# Reading a nanobody interface on a small helical protein

The target is a protein of the UPF0147 family from Archaea; the UPF label marks a family whose function is uncharacterized. The binder is a nanobody, a single antibody domain that reaches its target mainly through three loops: CDR1, CDR2 and CDR3. Both chains are numbered sequentially from their first residue, so antibody numbering schemes don't apply.

Target sequence: MKAEQLNPLADVITVLGDIASDQNVPRNVRARMQGLLSRMQSPAEQSVKVHDAHNALDEVSGDINLDPFTRTQVYSAISMLEKLQ

Starting nanobody: QVQLVESGGGLVQPGGSLRLSCAASGFTFSKATMAWFRQAPGKEREGVSWLGPFIDRTTYVDSVKDRFTISRHNANNTVYLQMNMLKPEDTAIYYCAAEVFDESSDGYELEDYWGQGTQVTVSS

Structure prediction before any mutation:
Amino acid sequence: MKAEQLNPLADVITVLGDIASDQNVPRNVRARMQGLLSRMQSPAEQSVKVHDAHNALDEVSGDINLDPFTRTQVYSAISMLEKLQ
Amino acid sequence: QVQLVESGGGLVQPGGSLRLSCAASGFTFSKATMAWFRQAPGKEREGVSWLGPFIDRTTYVDSVKDRFTISRHNANNTVYLQMNMLKPEDTAIYYCAAEVFDESSDGYELEDYWGQGTQVTVSS
């Protein structure tokens, strides 16, 4: 039986990846999601990554030009992050 | 430096199949959106398929759904486009593209890179 580590950020990463991959999402938002995904792969502590992601998503959620579907995805990711705090 | 090199194009009869390859280098492959675009004579370049960063979400333009499959092979940093049930309307130059996050940018920018293209001709 091989040793495995649960990635507590895995569900968050999936949602961020969905947003970054959605061609209907504006390019600036996709760029921010890709940048965040890259930082979440870093060796930083989980608490640092959760704080970083929460701040980035709060900022994106304030963009009045997001369509309702993407906005729902952003709020879902924020909810996941709050459960990790 | 970023390089994208396509191969696998050619002449094929209607109903046939081809597999295009795109060898990628000069960036972290998993962090990029990889894509295929095509341009038919006299037409604007159009997106065909996308492979998203990290989680490999795949997307297709409606005209190729269920006929084309984008995939990647991590050992070779290569993106493929498997094209089945080819039609004359699929005749085009096919381009590999990458949307790469520029970590050195103040503004968190994406940079676009393109291959030189490979010709696909579907004809009797």

Every structure and every binding outcome here is computed; none of it has been measured in a laboratory.

## How the nanobody sits

In the starting model, the nanobody lies across helical parts of the target, with the loop residue Gln23 at one edge.

CDR2 supplies much of the nonpolar surface. Its Phe54 rests against the target's Leu37, Ser38 and Gln41, Ile55 sits on Thr14, Gly17 and Asp18, and Pro53 covers Ala20 and Gln34. Beside them, Trp50 meets Gln23 and Arg57 forms a salt bridge with Asp18.

CDR3 faces a stretch of the target rich in arginine. The binder's Glu99 pairs with Arg27 and Arg30, and its Asp112 with Arg27. Leu110 packs between them and makes a backbone hydrogen bond to Arg27, while Phe101 lies on Gln34 and Gly35. In CDR1, Lys31 bonds to Ser38 and Thr33 to Gln34.

Each mutant below is built on the best design so far, the current lead, and compared with it.

## CDR1 and CDR3 along the arginine-rich stretch

The first mutant is S30R + K31S + F101Y + Y108Q. It looks like a better binder than the starting design in the predictions, so all four changes are carried forward. Position 30 touches nothing before or after. Ser31 gives up Lys31's hydrogen bond to the target's Ser38, and Gln108 makes only slight contact with Ala31, much as Tyr108 did. Tyr101 keeps the contacts of Phe101 with Gln34 and Gly35. Its added hydroxyl may suit these polar surroundings, but the contacts alone don't account for the gain.

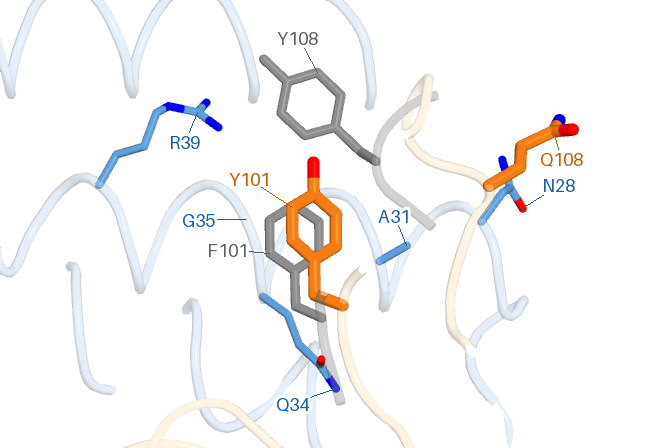
F101Y and Y108Q near the target's Asn28, Ala31, Gln34, Gly35 and Arg39, with old side chains in gray, new ones in orange and target residues in blue. The close-ups each come from a single predicted structure, whose polar contacts are dashed; only those that persist from model to model count as bonds in the text.

Next comes R57K + D102S + Q108Y + E111Y. Predicted binding after these changes is about the same, and the current lead stays in place. Lys57 keeps the salt bridge to the target's Asp18, as expected when one positive charge replaces another. Tyr108 now packs on Ala31 and Arg32 and hydrogen-bonds to Arg39, where Gln108 only grazed Ala31. Positions 102 and 111 scarcely change. The extra contacts at 108 bring no predicted benefit in this company.

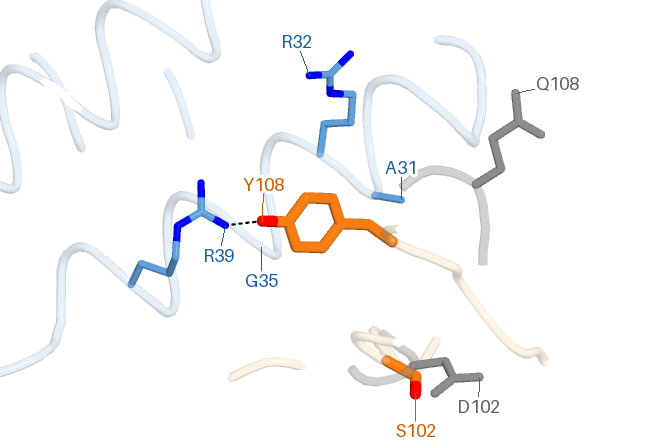
Q108Y and D102S beside the target's Ala31, Arg32, Gly35 and Arg39, with the old binder laid onto the new pose.

## CDR2, its neighbors and Leu110

Once T33S + G52S + E111V is introduced, the binder becomes a much weaker one by prediction, and none of the three is kept. Ser33 still makes only light contact, now with the target's Ala20, Ser21 and Gln34. Ser52 packs on Gly17, where Gly52 merely brushed Ser21, and the binder's Arg57 loses its packing on Ser21. One possible reading is that a side chain at 52 crowds this edge of CDR2, though the three changes can't be separated.

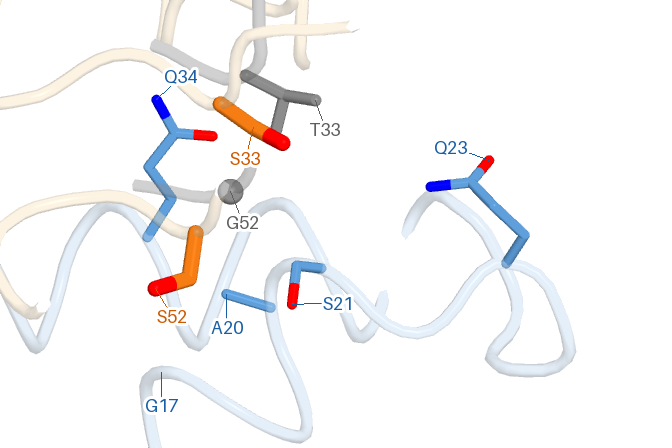
T33S and G52S near the target's Gly17, Ala20, Ser21, Gln23 and Gln34.

R30F + F54G + V100S + L110F, applied to the current lead, yields a far looser binder in the predictions, and the lead is unchanged. The model finds no placement it trusts, so there are no new contacts to compare. In the lead, Phe54 covers the target's Leu37, Ser38 and Gln41, and Leu110 packs on Arg27, Arg30, Ala31 and Gln34. Glycine at 54 has no side chain to replace that aromatic surface, which probably contributes to the loss. Positions 30 and 100 had no steady contact to lose.

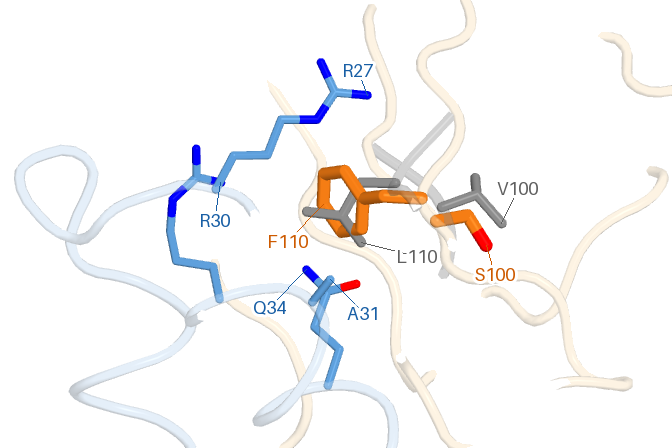
L110F and V100S near the target's Arg27, Arg30, Ala31 and Gln34.

The predicted effect of P53S + F54L + I55A + E109N on target engagement is a large reduction, so these changes are dropped too. Again the pose can't be trusted. Three neighboring CDR2 residues change at once: Pro53, which sits on the target's Ala20 and Gln34; Phe54, on Leu37, Ser38 and Gln41; and Ile55, on Thr14 and Gly17. Each replacement is smaller or more polar, so the likely cost is lost nonpolar contact. Glu109 only grazed Ala31.

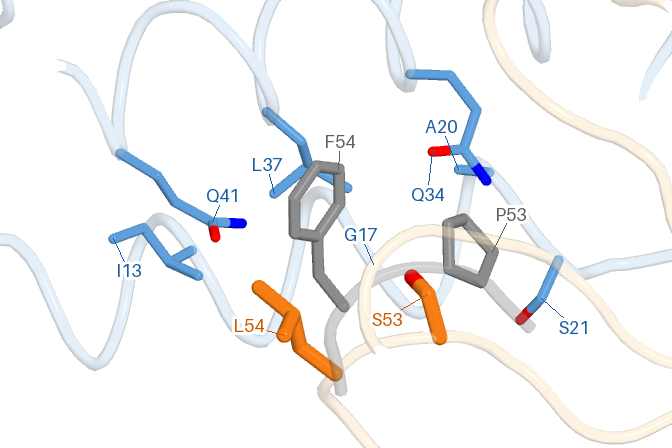
F54L and P53S near the target's Ile13, Gly17, Ala20, Ser21, Gln34, Leu37 and Gln41.

The S31Y + G52R + F54E mutant looks like a far worse binder than the current lead, which stands. No reliable pose emerges. Ser31 and Gly52 make only glancing contact in the lead, with the target's Gln34 and Ser21, and both become much larger here. Phe54 becomes a charged glutamate, a poor match for the nonpolar side chain of Leu37, and that is a plausible part of the problem.

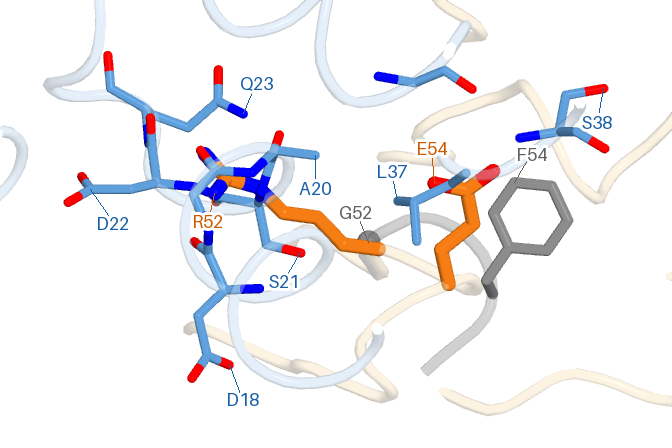
F54E and G52R, with the variant laid onto the earlier design's pose, near the target's Asp18, Ile19, Ala20, Ser21, Asp22, Gln23, Gln34, Leu37 and Ser38.

With F54L + I55M + G107D + L110V, predicted binding is far weaker, and the lead carries on as it was. The model gives no dependable contacts. All three hydrophobic residues are exchanged for other hydrophobic ones, so greasiness alone doesn't seem to be enough; shape and size may matter as well. Gly107, which lightly touched the target's Ala31 and Arg32, becomes an acid. Which change does the damage can't be told.

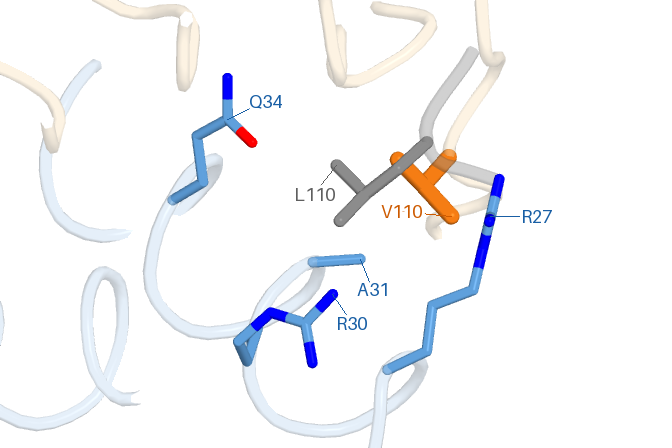
L110V near the target's Arg27, Arg30, Ala31 and Gln34.

## The middle of CDR3

Once I55F + Y101F + Q108Y + L110F is introduced, the binder becomes a weaker one by prediction, and the lead is kept. This time the pose is readable, and it isn't short of contacts. Phe55 reaches the target's Ile13, Gly17 and Leu37, Phe101 adds Ala31, and Tyr108 packs on Arg32. Phe110 keeps the backbone hydrogen bond to Arg27 but no longer packs on Gln34, and Pro53 comes away from Ala20. The larger rings may fit only by shifting their neighbors.

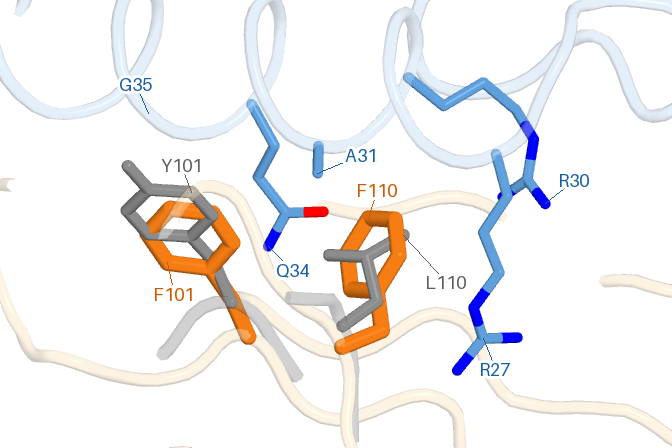
L110F and Y101F near the target's Arg27, Arg30, Ala31, Gln34 and Gly35.

V100T + Y101F + L110F, applied to the current lead, is predicted to yield a looser binder, and again nothing is carried forward. Phe110 packs on the same four target residues as Leu110 but loses the backbone hydrogen bond to Arg27. Phe101 drops from firm packing on Gln34 and Gly35 to light touches on Ala31 and Gln34. Thr100 just reaches Gln34. The lost hydrogen bond and looser packing are both reasonable suspects.

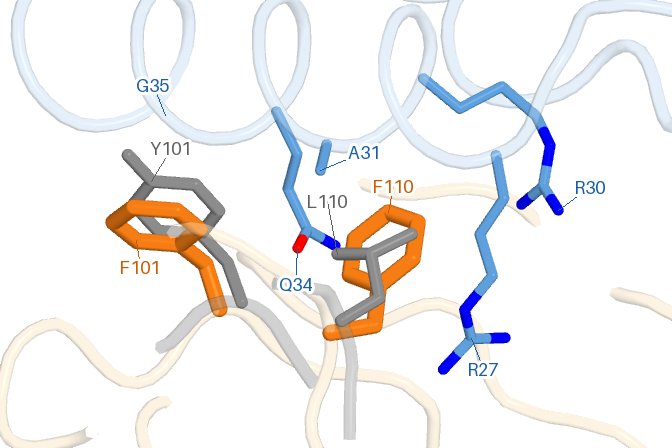
L110F and Y101F, without the changes at 55 and 108, near the target's Arg27, Arg30, Ala31, Gln34 and Gly35.

## Both ends of the interface

The S31L + W50Y + F54T + L110V mutant looks like a worse binder than the current lead in the predictions, so the lead remains. Leu31 gains packing on the target's Ser38, and Tyr50 still covers Gln23. Thr54 holds on to Leu37 and gains a hydrogen bond to Gln41, but loses Ser38. Val110 keeps its backbone bond to Arg27 yet gives up Arg30 and Gln34, and Pro53 also leaves Gln34. The smaller side chains at 54 and 110 probably cover too little surface.

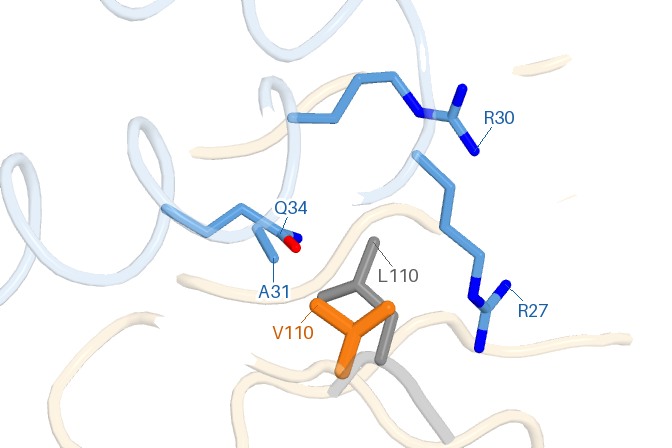
L110V, here alongside changes at 31, 50 and 54, near the target's Arg27, Arg30, Ala31 and Gln34.

The predicted effect of Y101G + G107T + L110M + D112S on target engagement is a large reduction, and none of these changes is kept. No trustworthy pose results. Gly101 removes the aromatic ring that lay on the target's Gln34 and Gly35, and Ser112 removes the negative charge paired with Arg27. Either loss could hurt, as could the exchange of Leu110 for a more flexible methionine.

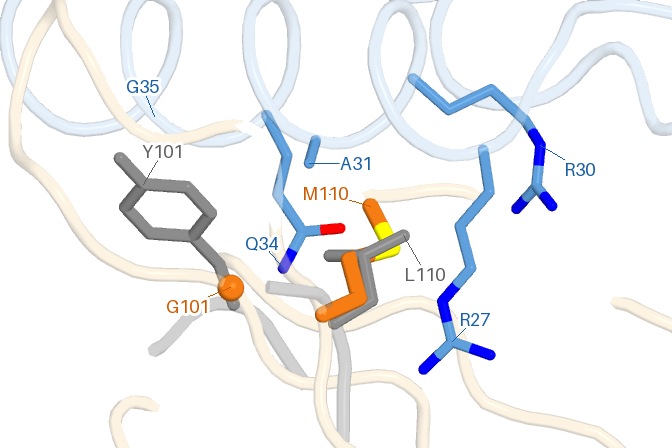
L110M and Y101G near the target's Arg27, Arg30, Ala31, Gln34 and Gly35.

Predicted binding after F54Y + R57F + D112L is far weaker, and the lead holds its place. The pose is again unreliable. Two salt bridges lose their binder half: Arg57 with the target's Asp18, and Asp112 with Arg27. Putting nonpolar side chains opposite those charges is the likeliest source of trouble. Tyr54 keeps an aromatic ring, but its own effect is hidden by the other two changes.

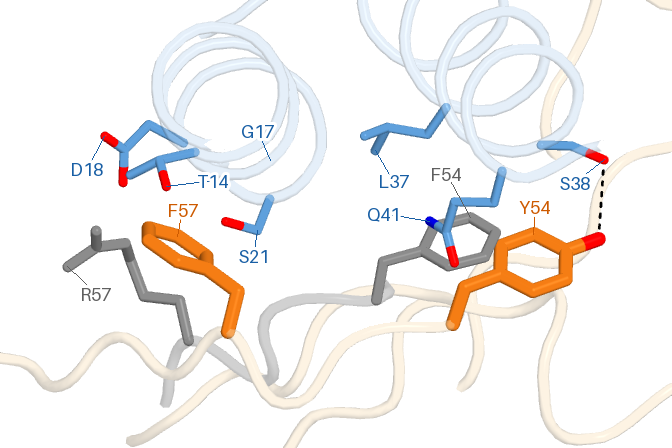
F54Y and R57F near the target's Thr14, Gly17, Asp18, Ser21, Leu37, Ser38 and Gln41.

W50Y + F54G + G107F yields a looser binder than the current lead by prediction, and the lead is retained. Tyr50 only skims the target's Gln23, and Gly54 leaves faint contact with Leu37 and Gln41. Pro53 gains packing on Leu37, which doesn't appear to make up for the missing ring. Phe107, despite its size, finds no steady partner.

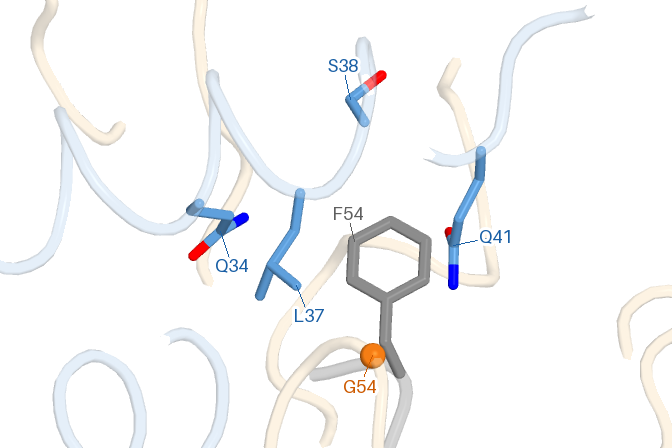
F54G near the target's Gln34, Leu37, Ser38 and Gln41.

## CDR2 beside Ile13 and Asp18

The T28D + I55V + E109Y mutant looks like a better binder than the current lead in the predictions, and all three changes join it. Val55 packs on the target's Ile13 and Gly17, where Ile55 packed on Thr14 and Gly17. A compact, branched hydrophobic side chain seems to suit this spot. Position 28 touches nothing, and Tyr109 only grazes Ala31 as Glu109 did, so the contacts can't say how the gain is shared.

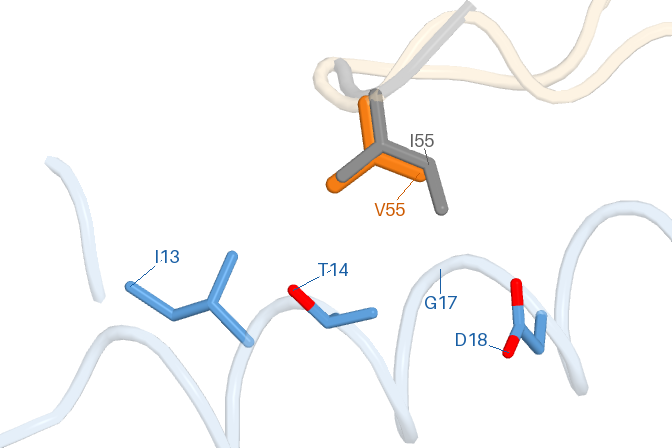
I55V near the target's Ile13, Thr14, Gly17 and Asp18.

Once F29V + R57K + D102S + S105D is introduced, the binder becomes a tighter one by prediction, and these four changes are carried forward too. Lys57 keeps the salt bridge to the target's Asp18 and the packing on Ser21, so the charge pairing survives the swap. Positions 29, 102 and 105 have no steady contact, and Leu110 even loses its packing on Gln34. Nothing in the contacts explains the improvement.

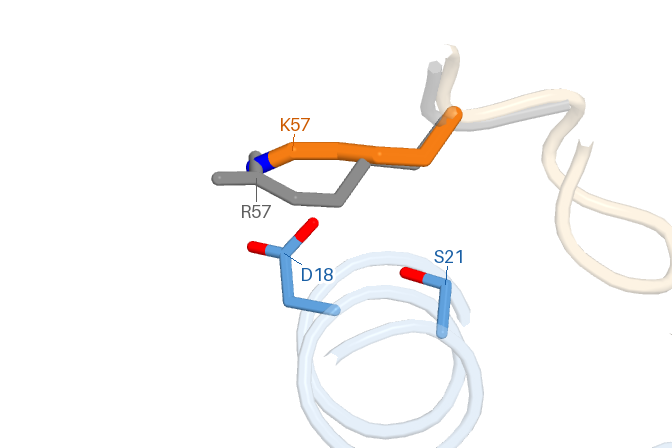
R57K near the target's Asp18 and Ser21.

## Phe54, Tyr101 and the outer loop positions

F54L + Y101T + Y109W, applied to the current lead, is predicted to yield a far looser binder, and the lead stays. Leu54 keeps the target's Leu37 and Gln41 but loses Ser38. Thr101 trades its packing for a hydrogen bond to Gln34, Thr33 gains hydrogen bonds to that same residue, and Trp50 loses Gln23. The added polar contacts apparently don't repay the loss of two aromatic rings.

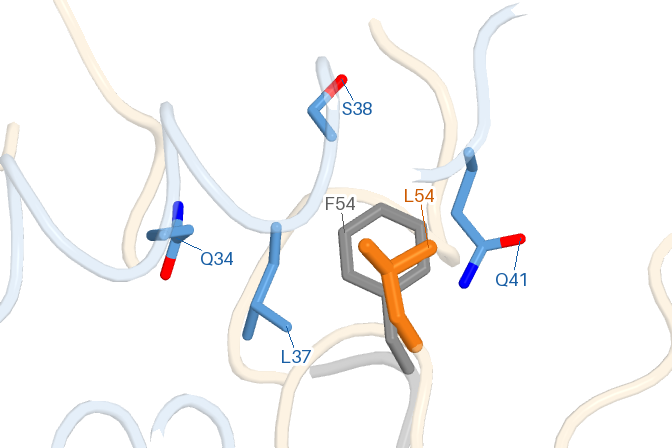
F54L near the target's Gln34, Leu37, Ser38 and Gln41.

The predicted effect of R30Q + G52L + P53L + D112P on target engagement is a large reduction, and the lead is unchanged. The model settles on no credible pose. Proline at 112 can't provide the negative charge that pairs with the target's Arg27, a likely part of the loss. Leucine at 52 and 53 alters CDR2 as well, so the blame can't be assigned.

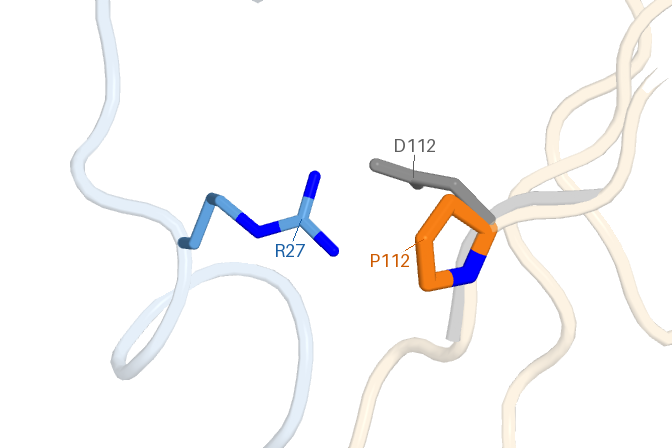
D112P, with the variant laid onto the earlier design's pose, near the target's Arg27.

## The complete interface

The best design overall is therefore the lead that came out of F29V + R57K + D102S + S105D, with the earlier gains beneath it. It is predicted to bind far better than the starting nanobody, and its modelled interface is confident.

Final nanobody: QVQLVESGGGLVQPGGSLRLSCAASGFDVRSATMAWFRQAPGKEREGVSWLGPFVDKTTYVDSVKDRFTISRHNANNTVYLQMNMLKPEDTAIYYCAAEVYSESDDGQYLEDYWGQGTQVTVSS

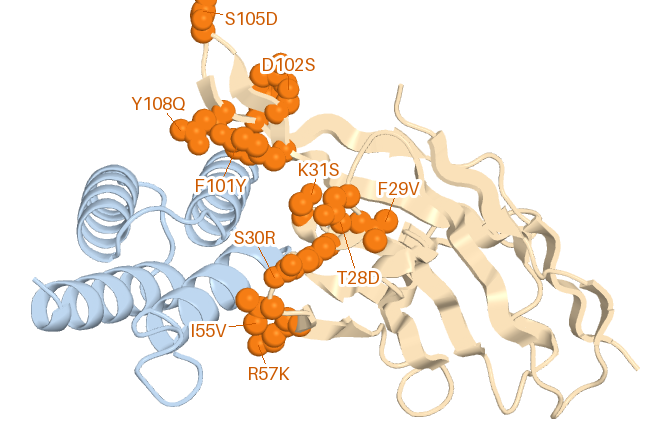
The whole final complex, with the target in pale blue, the binder in pale orange and the side chains that differ from the start shown as orange spheres.

## What this target wants from a binder

The predictions favor an aromatic anchor at binder position 54, over the target's Leu37, Ser38 and Gln41. Every mutant that replaces Phe54, whether with Gly, Leu, Glu, Thr or Tyr, is predicted to be worse. Other changes always come along, so the case is consistent rather than proven.

At 55, a compact branched hydrophobic residue looks best. Valine appears in an improved mutant, while Ala, Met and Phe appear only in weaker ones. Pro53 and Trp50 also seem worth keeping.

Charge matters at the edges. Position 57 wants a positive side chain facing Asp18, and lysine serves as well as arginine. Asp112 faces Arg27, and every mutant that loses its charge is predicted to be far worse. Glu99, paired with Arg27 and Arg30, is never changed, so its value is inferred from its contacts alone.

In the middle of CDR3, Tyr101 is favored over Phe, Gly and Thr, and Leu110 over Phe, Val and Met, again always in combination. It also seems wise to leave Gly52 small, since Ser, Arg and Leu all appear in much weaker mutants.

Finally, more contact isn't always better. Tyr108 touches more of the target than Gln108 without a predicted gain, and several helpful sets include changes that touch nothing at all. Those are best treated as packages whose individual parts are still untested.